User: The target is a Nif11 domain-containing protein from Enhygromyxa salina, possibly just one domain of it.

Target sequence: MGRLDATILADALEYLDHNESGLALEVLAEKLCDEGVTVASAECDRFEEIAVGMGLPKERFQFLRKQVAEGGSG

Starting minibinder: PSMRTRSMLRLIRSLLMSGDSKGAVEELDKLIDELIASDDPNAQIIAQRAEIILGLVEGNPESAAARFARRAAKRAANQ

Predicted structure:
């Protein structure tokens, strides 16, 4: 089992199948924070990079950086 | 997305729902490599998002970061 519930990850994959943009990544980021899941700084960079490509402000995912382990461990 | 991409996504969803996260990682990794090799710009978009999901299925943020770095290096080498 990964860092999020399998149904949440399966739903994100469903969005890819339907070419639905944006919402899948926002839902994933929100769930990562809700569940207190540790992420890598590189993952936050990736979310922001994809957000910009979709025309969203990268600040939309800035809250996710709180989930990066302090001091770089994690 | 292509019919093959849709079939692979459905297989990966099924693997996740059955608890086979290792199988899901393996198949999603294959799908991403195929999408990156495709001429289709939409395939590149799907690949980027699938990489995020792959890292979350693995359950280890350090492994996810390593995968992003490996793929970035591959893209740079292929310029």
């Amino acid at each position: 089992m990964g860092r999020l519930d399998a149904t949440i990850l399966a739903d994100a994959l469903e969005y890819l199948d339907h070419n639905e943009s944006g919402l899948a990544l926002e839902v994933l980021a929100e769930k990562l924070c809700d569940e207190g899941v540790t992420v890598a700084s590189a993952e936050c960079d990736r979310f922001e990079e994809i957000a910009v490509g979709m025309g969203l402000p990268k600040e939309r995912f800035q809250f996710l950086r709180k989930q990066v382990a302090e001091g770089g461990s994690g | 997305p292509s019919m093959r991409t849709r079939s692979m996504l459905r297989l990966i969803r099924s693997l996740l729902m059955s608890g086979d996260s290792k199988g899901a990682v393996e198949e999603l990794d294959k799908l991403i490599d195929e999408l990156i090799a495709s001429d289709d710009p939409n395939a590149q978009i799907i690949a980027q998002r699938a990489e995020i999901i792959l890292g979350l299925v693995e359950g280890n943020p350090e492994s996810a970061a390593a995968r992003f770095a490996r793929r970035a290096a591959k893209r740079a080498a292929n310029q």

How does the binder sit?

Expert: All structures and outcomes here are computed, not measured. Binder helix 1 lies along the target's L9 to D17 stretch, where binder R6 and R10 form salt bridges with D17, and R13 with E14. Helix 3 sets I52, I53 and L56 against a hydrophobic patch including target L9, L13, L28, L32 and F47, while its backbone hydrogen-bonds to target R3. Helix 4 rests near target V39 to R46.

User: What is the verdict on binder change I46N: tighter, looser or the same?

Expert: Much looser, by prediction. I46, in helix 3, only grazes target L16, yet with asparagine no reliable pose emerges. Asparagine is polar and a poor helix former, so it may unsettle the binder itself.

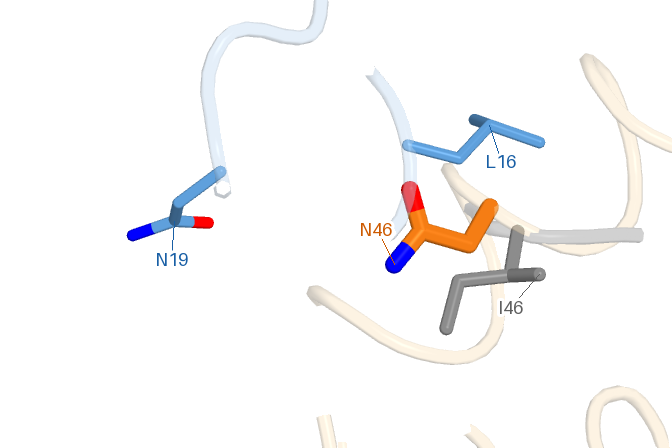
Close-up of I46N near target L16 and N19, with the old side chain gray, the new one orange and target residues blue. Throughout, dashed lines are the polar contacts of just the one model drawn; only those that persist from model to model count as bonds in the text.

User: Are L16M and G59W together expected to increase affinity?

Expert: No, a decrease is expected. In helix 1, M16 adds target L13 to its L9 contact, and loop residue W59 lies against target M1 and G2. However, binder L28 loses target L13. The larger side chains may shift the fit, but neither can be singled out.

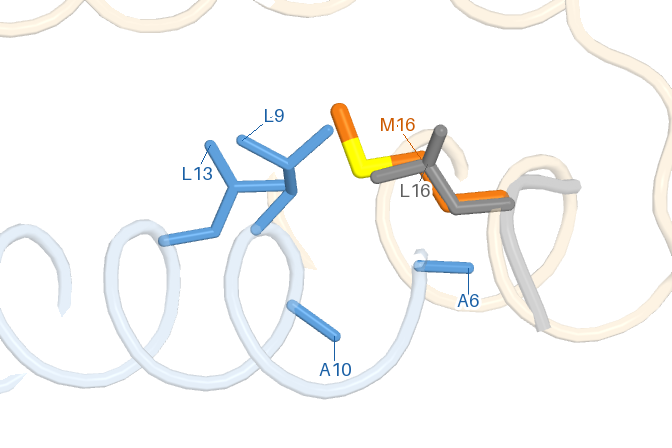
Close-up of L16M with target A6, L9, A10 and L13.

User: Is the binder worse after R6K than the running best?

Expert: No, predicted binding is about the same. Lysine keeps this helix 1 position's packing and salt bridge with target D17, so either positive side chain seems to serve.

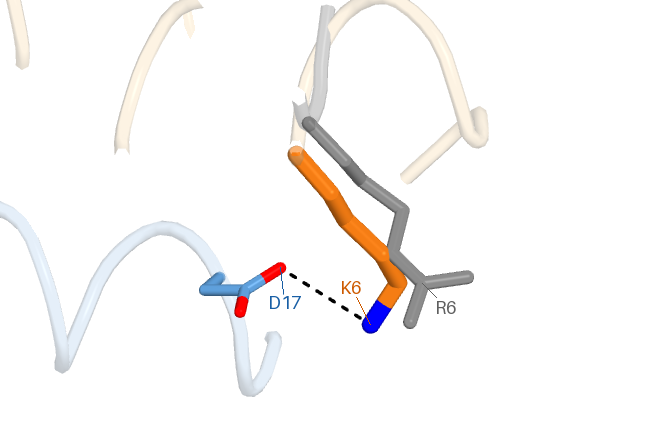
Close-up of R6K with target D17.

User: Suppose L56A and F68Y are introduced. What happens?

Expert: Binding is predicted to weaken. A56 keeps the backbone hydrogen bond to target R3 but gives up leucine's contacts with target L9, L28 and L32. Y68, in helix 4, keeps target E43 and R46 but loses A42. An underfilled hydrophobic patch is plausible, though the changes are not separated.

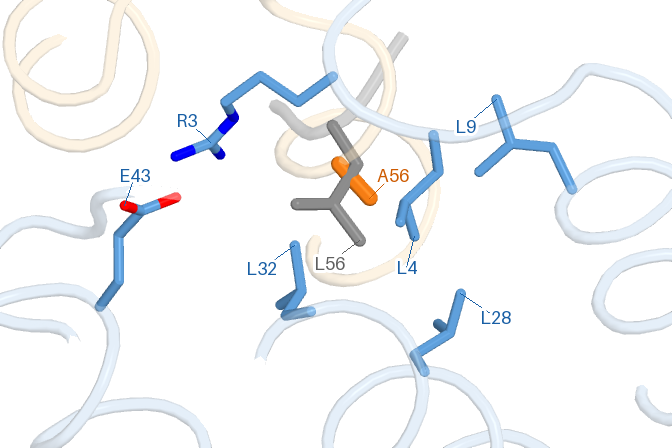
Close-up of L56A with target R3, L9, L28 and L32.

User: Tighter, looser or the same with R13K?

Expert: The same, as modelled. Lysine still lies against target A10 and L13 and pairs with E14, apparently doing most of arginine's job.

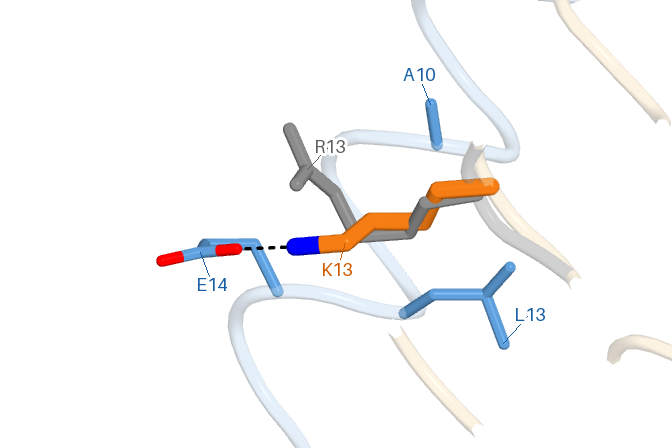
Close-up of R13K with target A10, L13 and E14.

User: Should S21H with I46N raise affinity?

Expert: No, a large decrease is expected. Binder S21, in helix 2, only brushes target M1 beforehand, and this design has no dependable pose. I46N does that alone, so the histidine's effect is unknown.

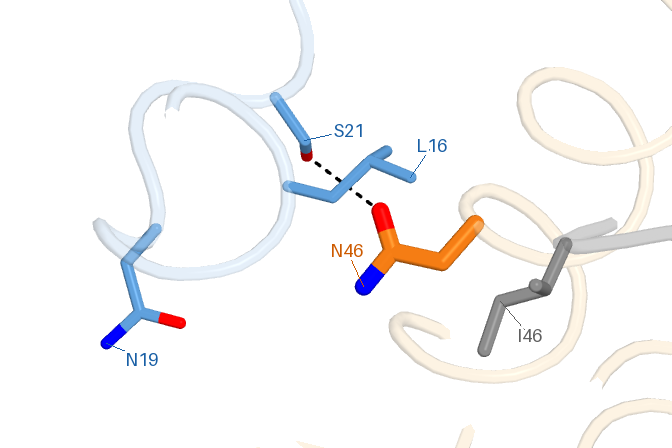
Close-up of I46N with target L16, N19 and S21.

User: Does I46L make a worse binder than the running best?

Expert: Yes, it is predicted to bind worse. Leucine touches target L16 more fully than isoleucine does, so the contacts do not explain this. Together with the asparagine result, it suggests that isoleucine's shape matters as well as its hydrophobicity.

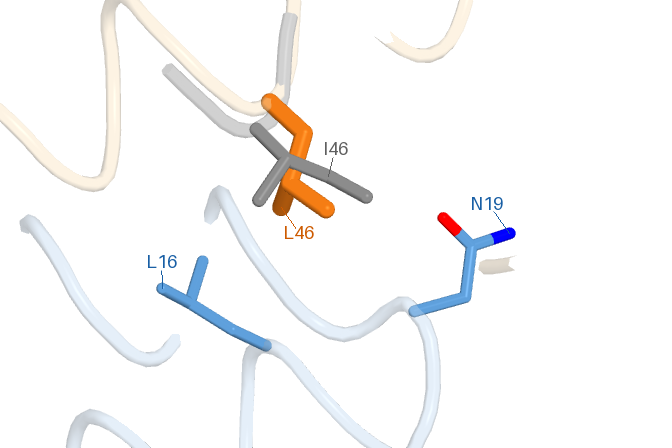
Close-up of I46L with target L16 and N19.

User: What would G55H do?

Expert: It would probably weaken binding, the prediction says. The backbone bond from helix 3 to target R3 survives, and binder V57 gains target L9, but binder L28, P61 and A64 lose target L13, A40 and E43, respectively. A ring in glycine's place may nudge the helices out of position.

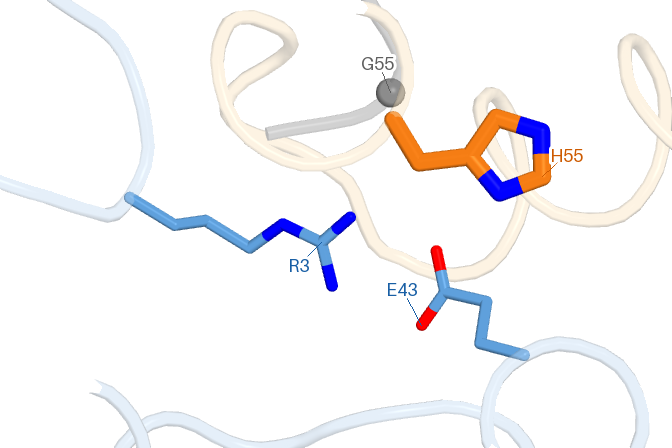
Close-up of G55H with target R3 and E43.

User: What is the verdict on R10D?

Expert: Predicted binding stays about the same. The salt bridge to target D17 disappears, and aspartate makes no lasting contact. That bridge seems dispensable, perhaps because binder R6 also pairs with D17.

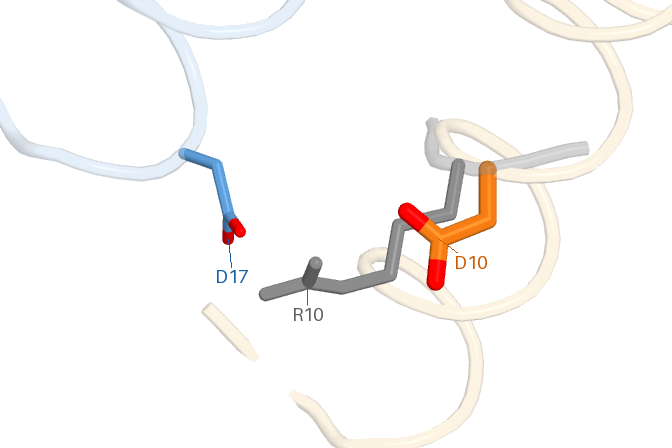
Close-up of R10D with target D17.

User: Is higher affinity expected from P61I with E62K?

Expert: No, a large drop is expected, with no trustworthy pose. In the running best, P61 rests on target R3, V39 and A40, while E62 has no stable contact. Losing proline's rigidity or reversing the neighboring charge could each disturb the start of helix 4.

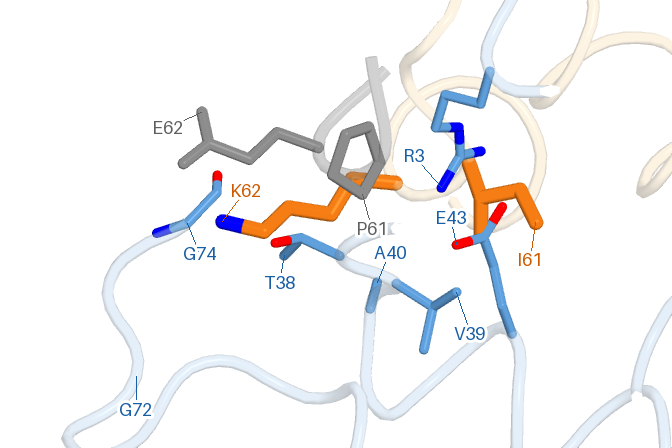
Close-up of P61I and E62K, laid onto the earlier design's pose, with target R3, V39, A40 and E43.

User: Is the binder worse with A65E and K74R?

Expert: No, it is predicted to bind better, and this design becomes the running best. In helix 4, A65 only skims target A40 and A42, whereas the longer E65 settles against A42. Position 74 makes no lasting contact either way. Binder L16 also gains target A6 and A10. Glutamate's reach may help, but the credit belongs to the pair.

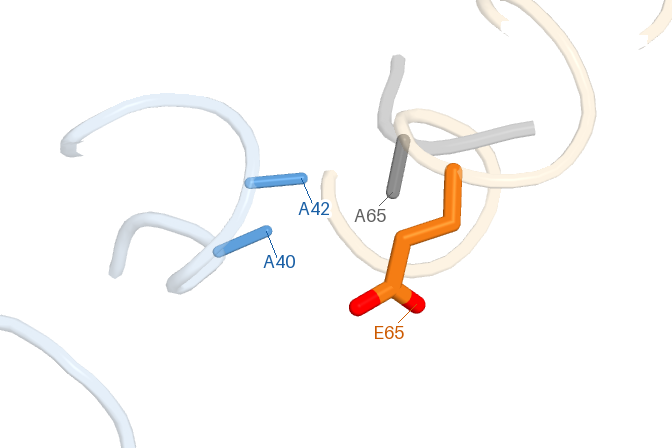
Close-up of A65E with target A40 and A42.

User: Suppose L56I and R71Q are added. What happens?

Expert: Predicted binding weakens. I56 keeps target L9 and L32 and gains packing on R3 and L4, but loses L28. Binder L16 drops its two new contacts. Position 71, in helix 4, stays off the target, and this design cannot show which change is responsible.

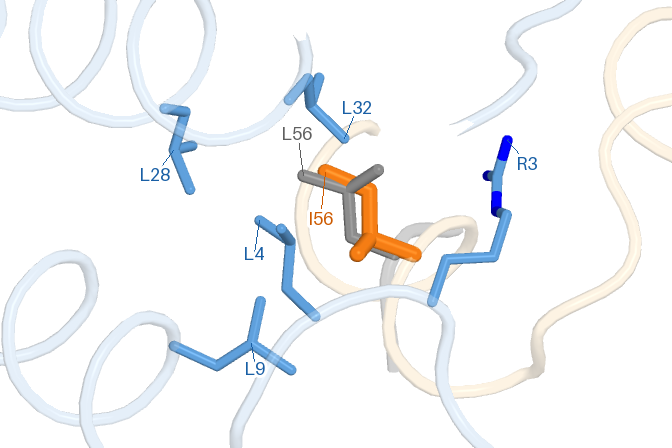
Close-up of L56I with target R3, L4, L9, L28 and L32.

User: Tighter, looser or the same with L16Y?

Expert: Looser, as computed. Tyrosine keeps target A6 and L9 but loses A10, and binder I46 and R49 both leave target L16. The bulky ring may tilt the binder, and new salt bridges elsewhere apparently do not compensate.

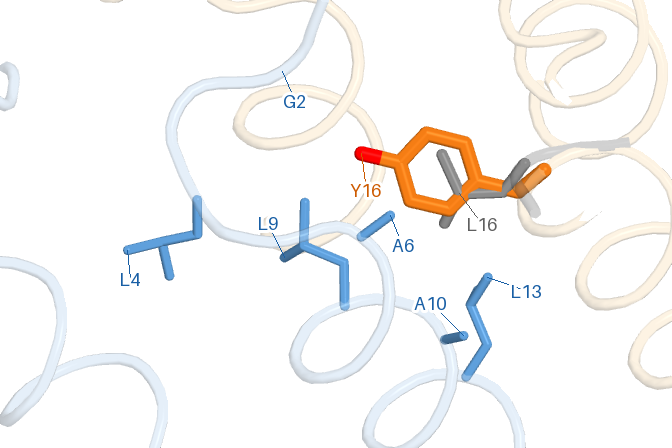
Close-up of L16Y with target A6, L9, A10 and L13.

User: Is L56I alone expected to increase affinity?

Expert: No, little change is expected. Isoleucine still hydrogen-bonds to target R3 and now sits against target L28 and F47, so the patch seems to accept either isomer. The earlier decline therefore points to R71Q or the combination. L56 stays.

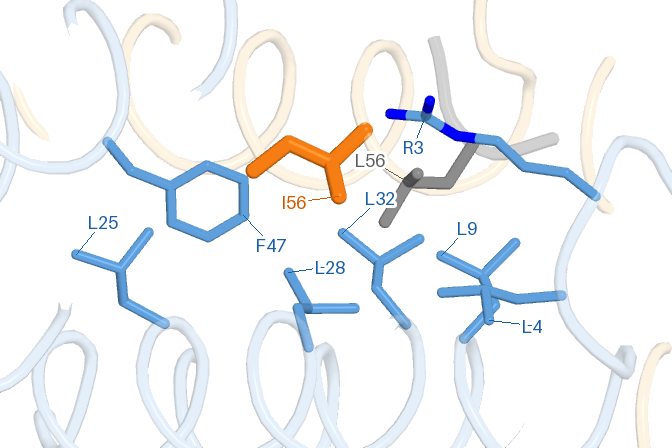
Close-up of L56I with target R3, L28 and F47.

User: Do P61E and E65M leave the binder worse than the running best?

Expert: Yes, by prediction. Position 61 trades target R3 for T38, V39 and A40, position 65 moves from target A42 to A40, and binder A64 loses target E43. Helix 4 seems to sit differently, through either change or both.

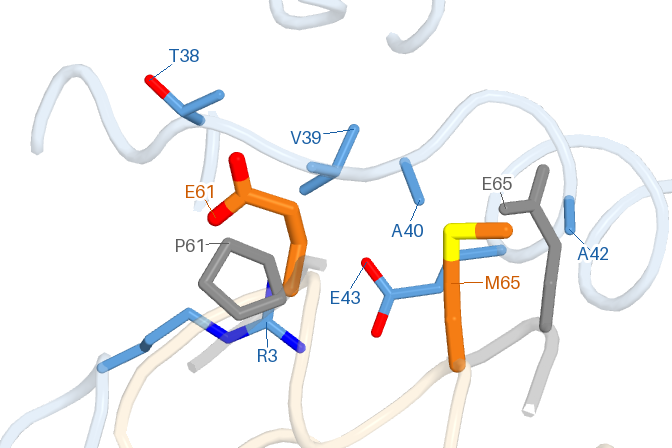
Close-up of P61E and E65M with target R3, T38, V39, A40, A42 and E43.

User: What would M17L with P61W do?

Expert: Binding is expected to weaken. In helix 1, L17 keeps target T7 and A10 but loses A6. W61 leaves target R3 and spreads over T38, V39, A40 and A69, while binder A64 and E65 lose target E43 and A42. Tryptophan may displace helix 4, though its effect is not isolated.

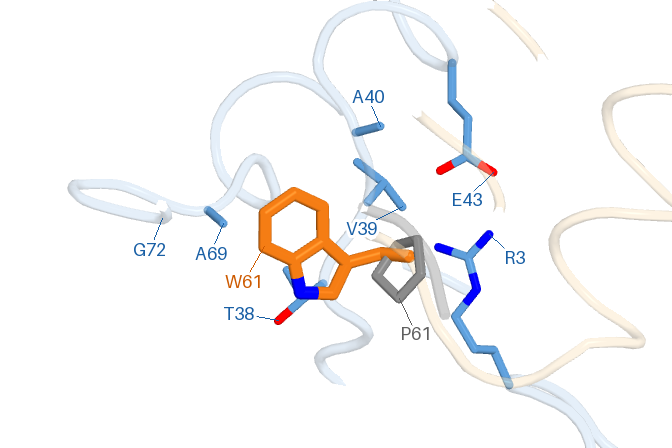
Close-up of P61W with target R3, T38, V39, A40 and A69.

User: What is the verdict on G59N?

Expert: Looser, in the prediction. Glycine lightly touches target M1 and R3; asparagine rests on target G2, and binder L16 loses target A6 and A10. This loop may need glycine's small size or backbone freedom, which would fit the G59W design too.

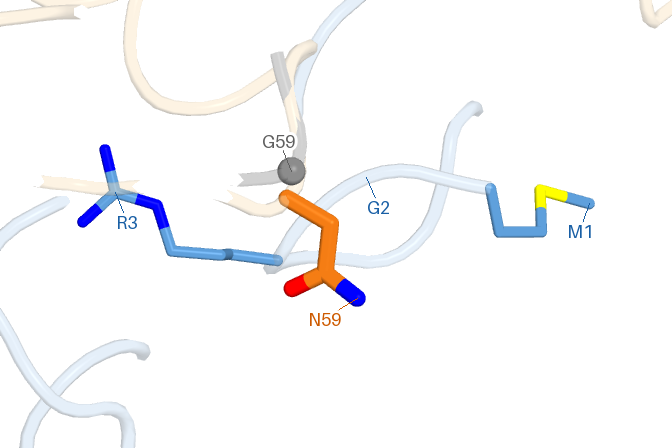
Close-up of G59N with target M1, G2 and R3.

User: Should L28Y with V57I increase affinity?

Expert: No, a large decrease is expected. Y28, in helix 2, still meets target L13, but I57, in helix 3, only skims target L9, where valine sits snugly. Binder L16 loses target A6, and I46 loses target L16. These losses seem small for such a drop; crowding within the binder is possible.

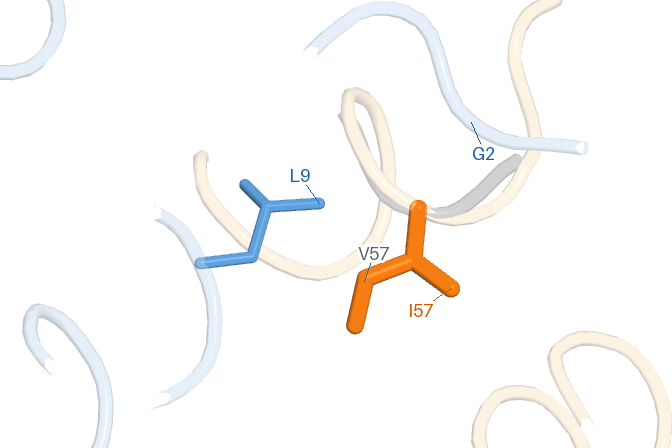
Close-up of V57I with target G2 and L9.

User: Is the binder worse after R49I?

Expert: No, it is predicted to bind better and becomes the running best. In helix 3, R49 lies against target L16, S21, I50 and M54 and hydrogen-bonds to S21. Isoleucine gives up that bond and M54 but gains target L25. A nonpolar side chain probably suits this largely hydrophobic site better than a charged one. Binder R6 also gains a hydrogen bond to the backbone of target D17, although binder L16 and L28 lose some contacts.

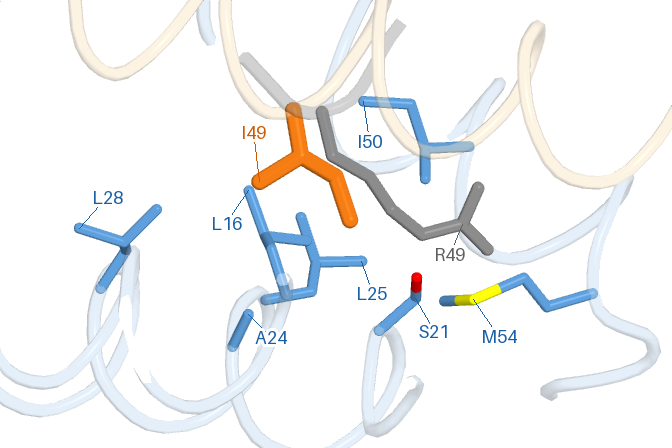
Close-up of R49I with target L16, S21, L25, I50 and M54.

User: Which design is best overall, and what does this target want?

Expert: The best carries R49I, A65E and K74R, and is predicted to bind far better than the start, with a confidently modelled interface.

Final sequence: PSMRTRSMLRLIRSLLMSGDSKGAVEELDKLIDELIASDDPNAQIIAQIAEIILGLVEGNPESAEARFARRAARRAANQ

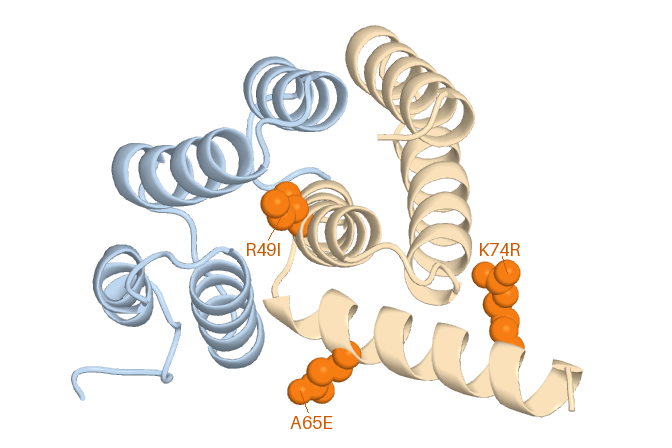
The final complex, with the target pale blue, the binder pale orange and side chains that differ from the start as orange spheres.

The predictions favor a hydrophobic face on binder helix 3: isoleucine at 46 and 49 near target L16, I52 and I53 on the adjoining patch, and leucine or isoleucine at 56, with backbone hydrogen bonding to target R3. In helix 1, they favor leucine at 16 and accept arginine or lysine at 6 and 13, while the charge at 10 appears optional.

They also favor keeping glycine at 55 and 59. Less certainly, since the evidence comes from paired changes, they favor L28, V57, P61 and E65 with R74. They argue against asparagine at 46, alanine at 56 when paired with F68Y, and bulky rings at 16 or 55, which tend to cost contacts elsewhere.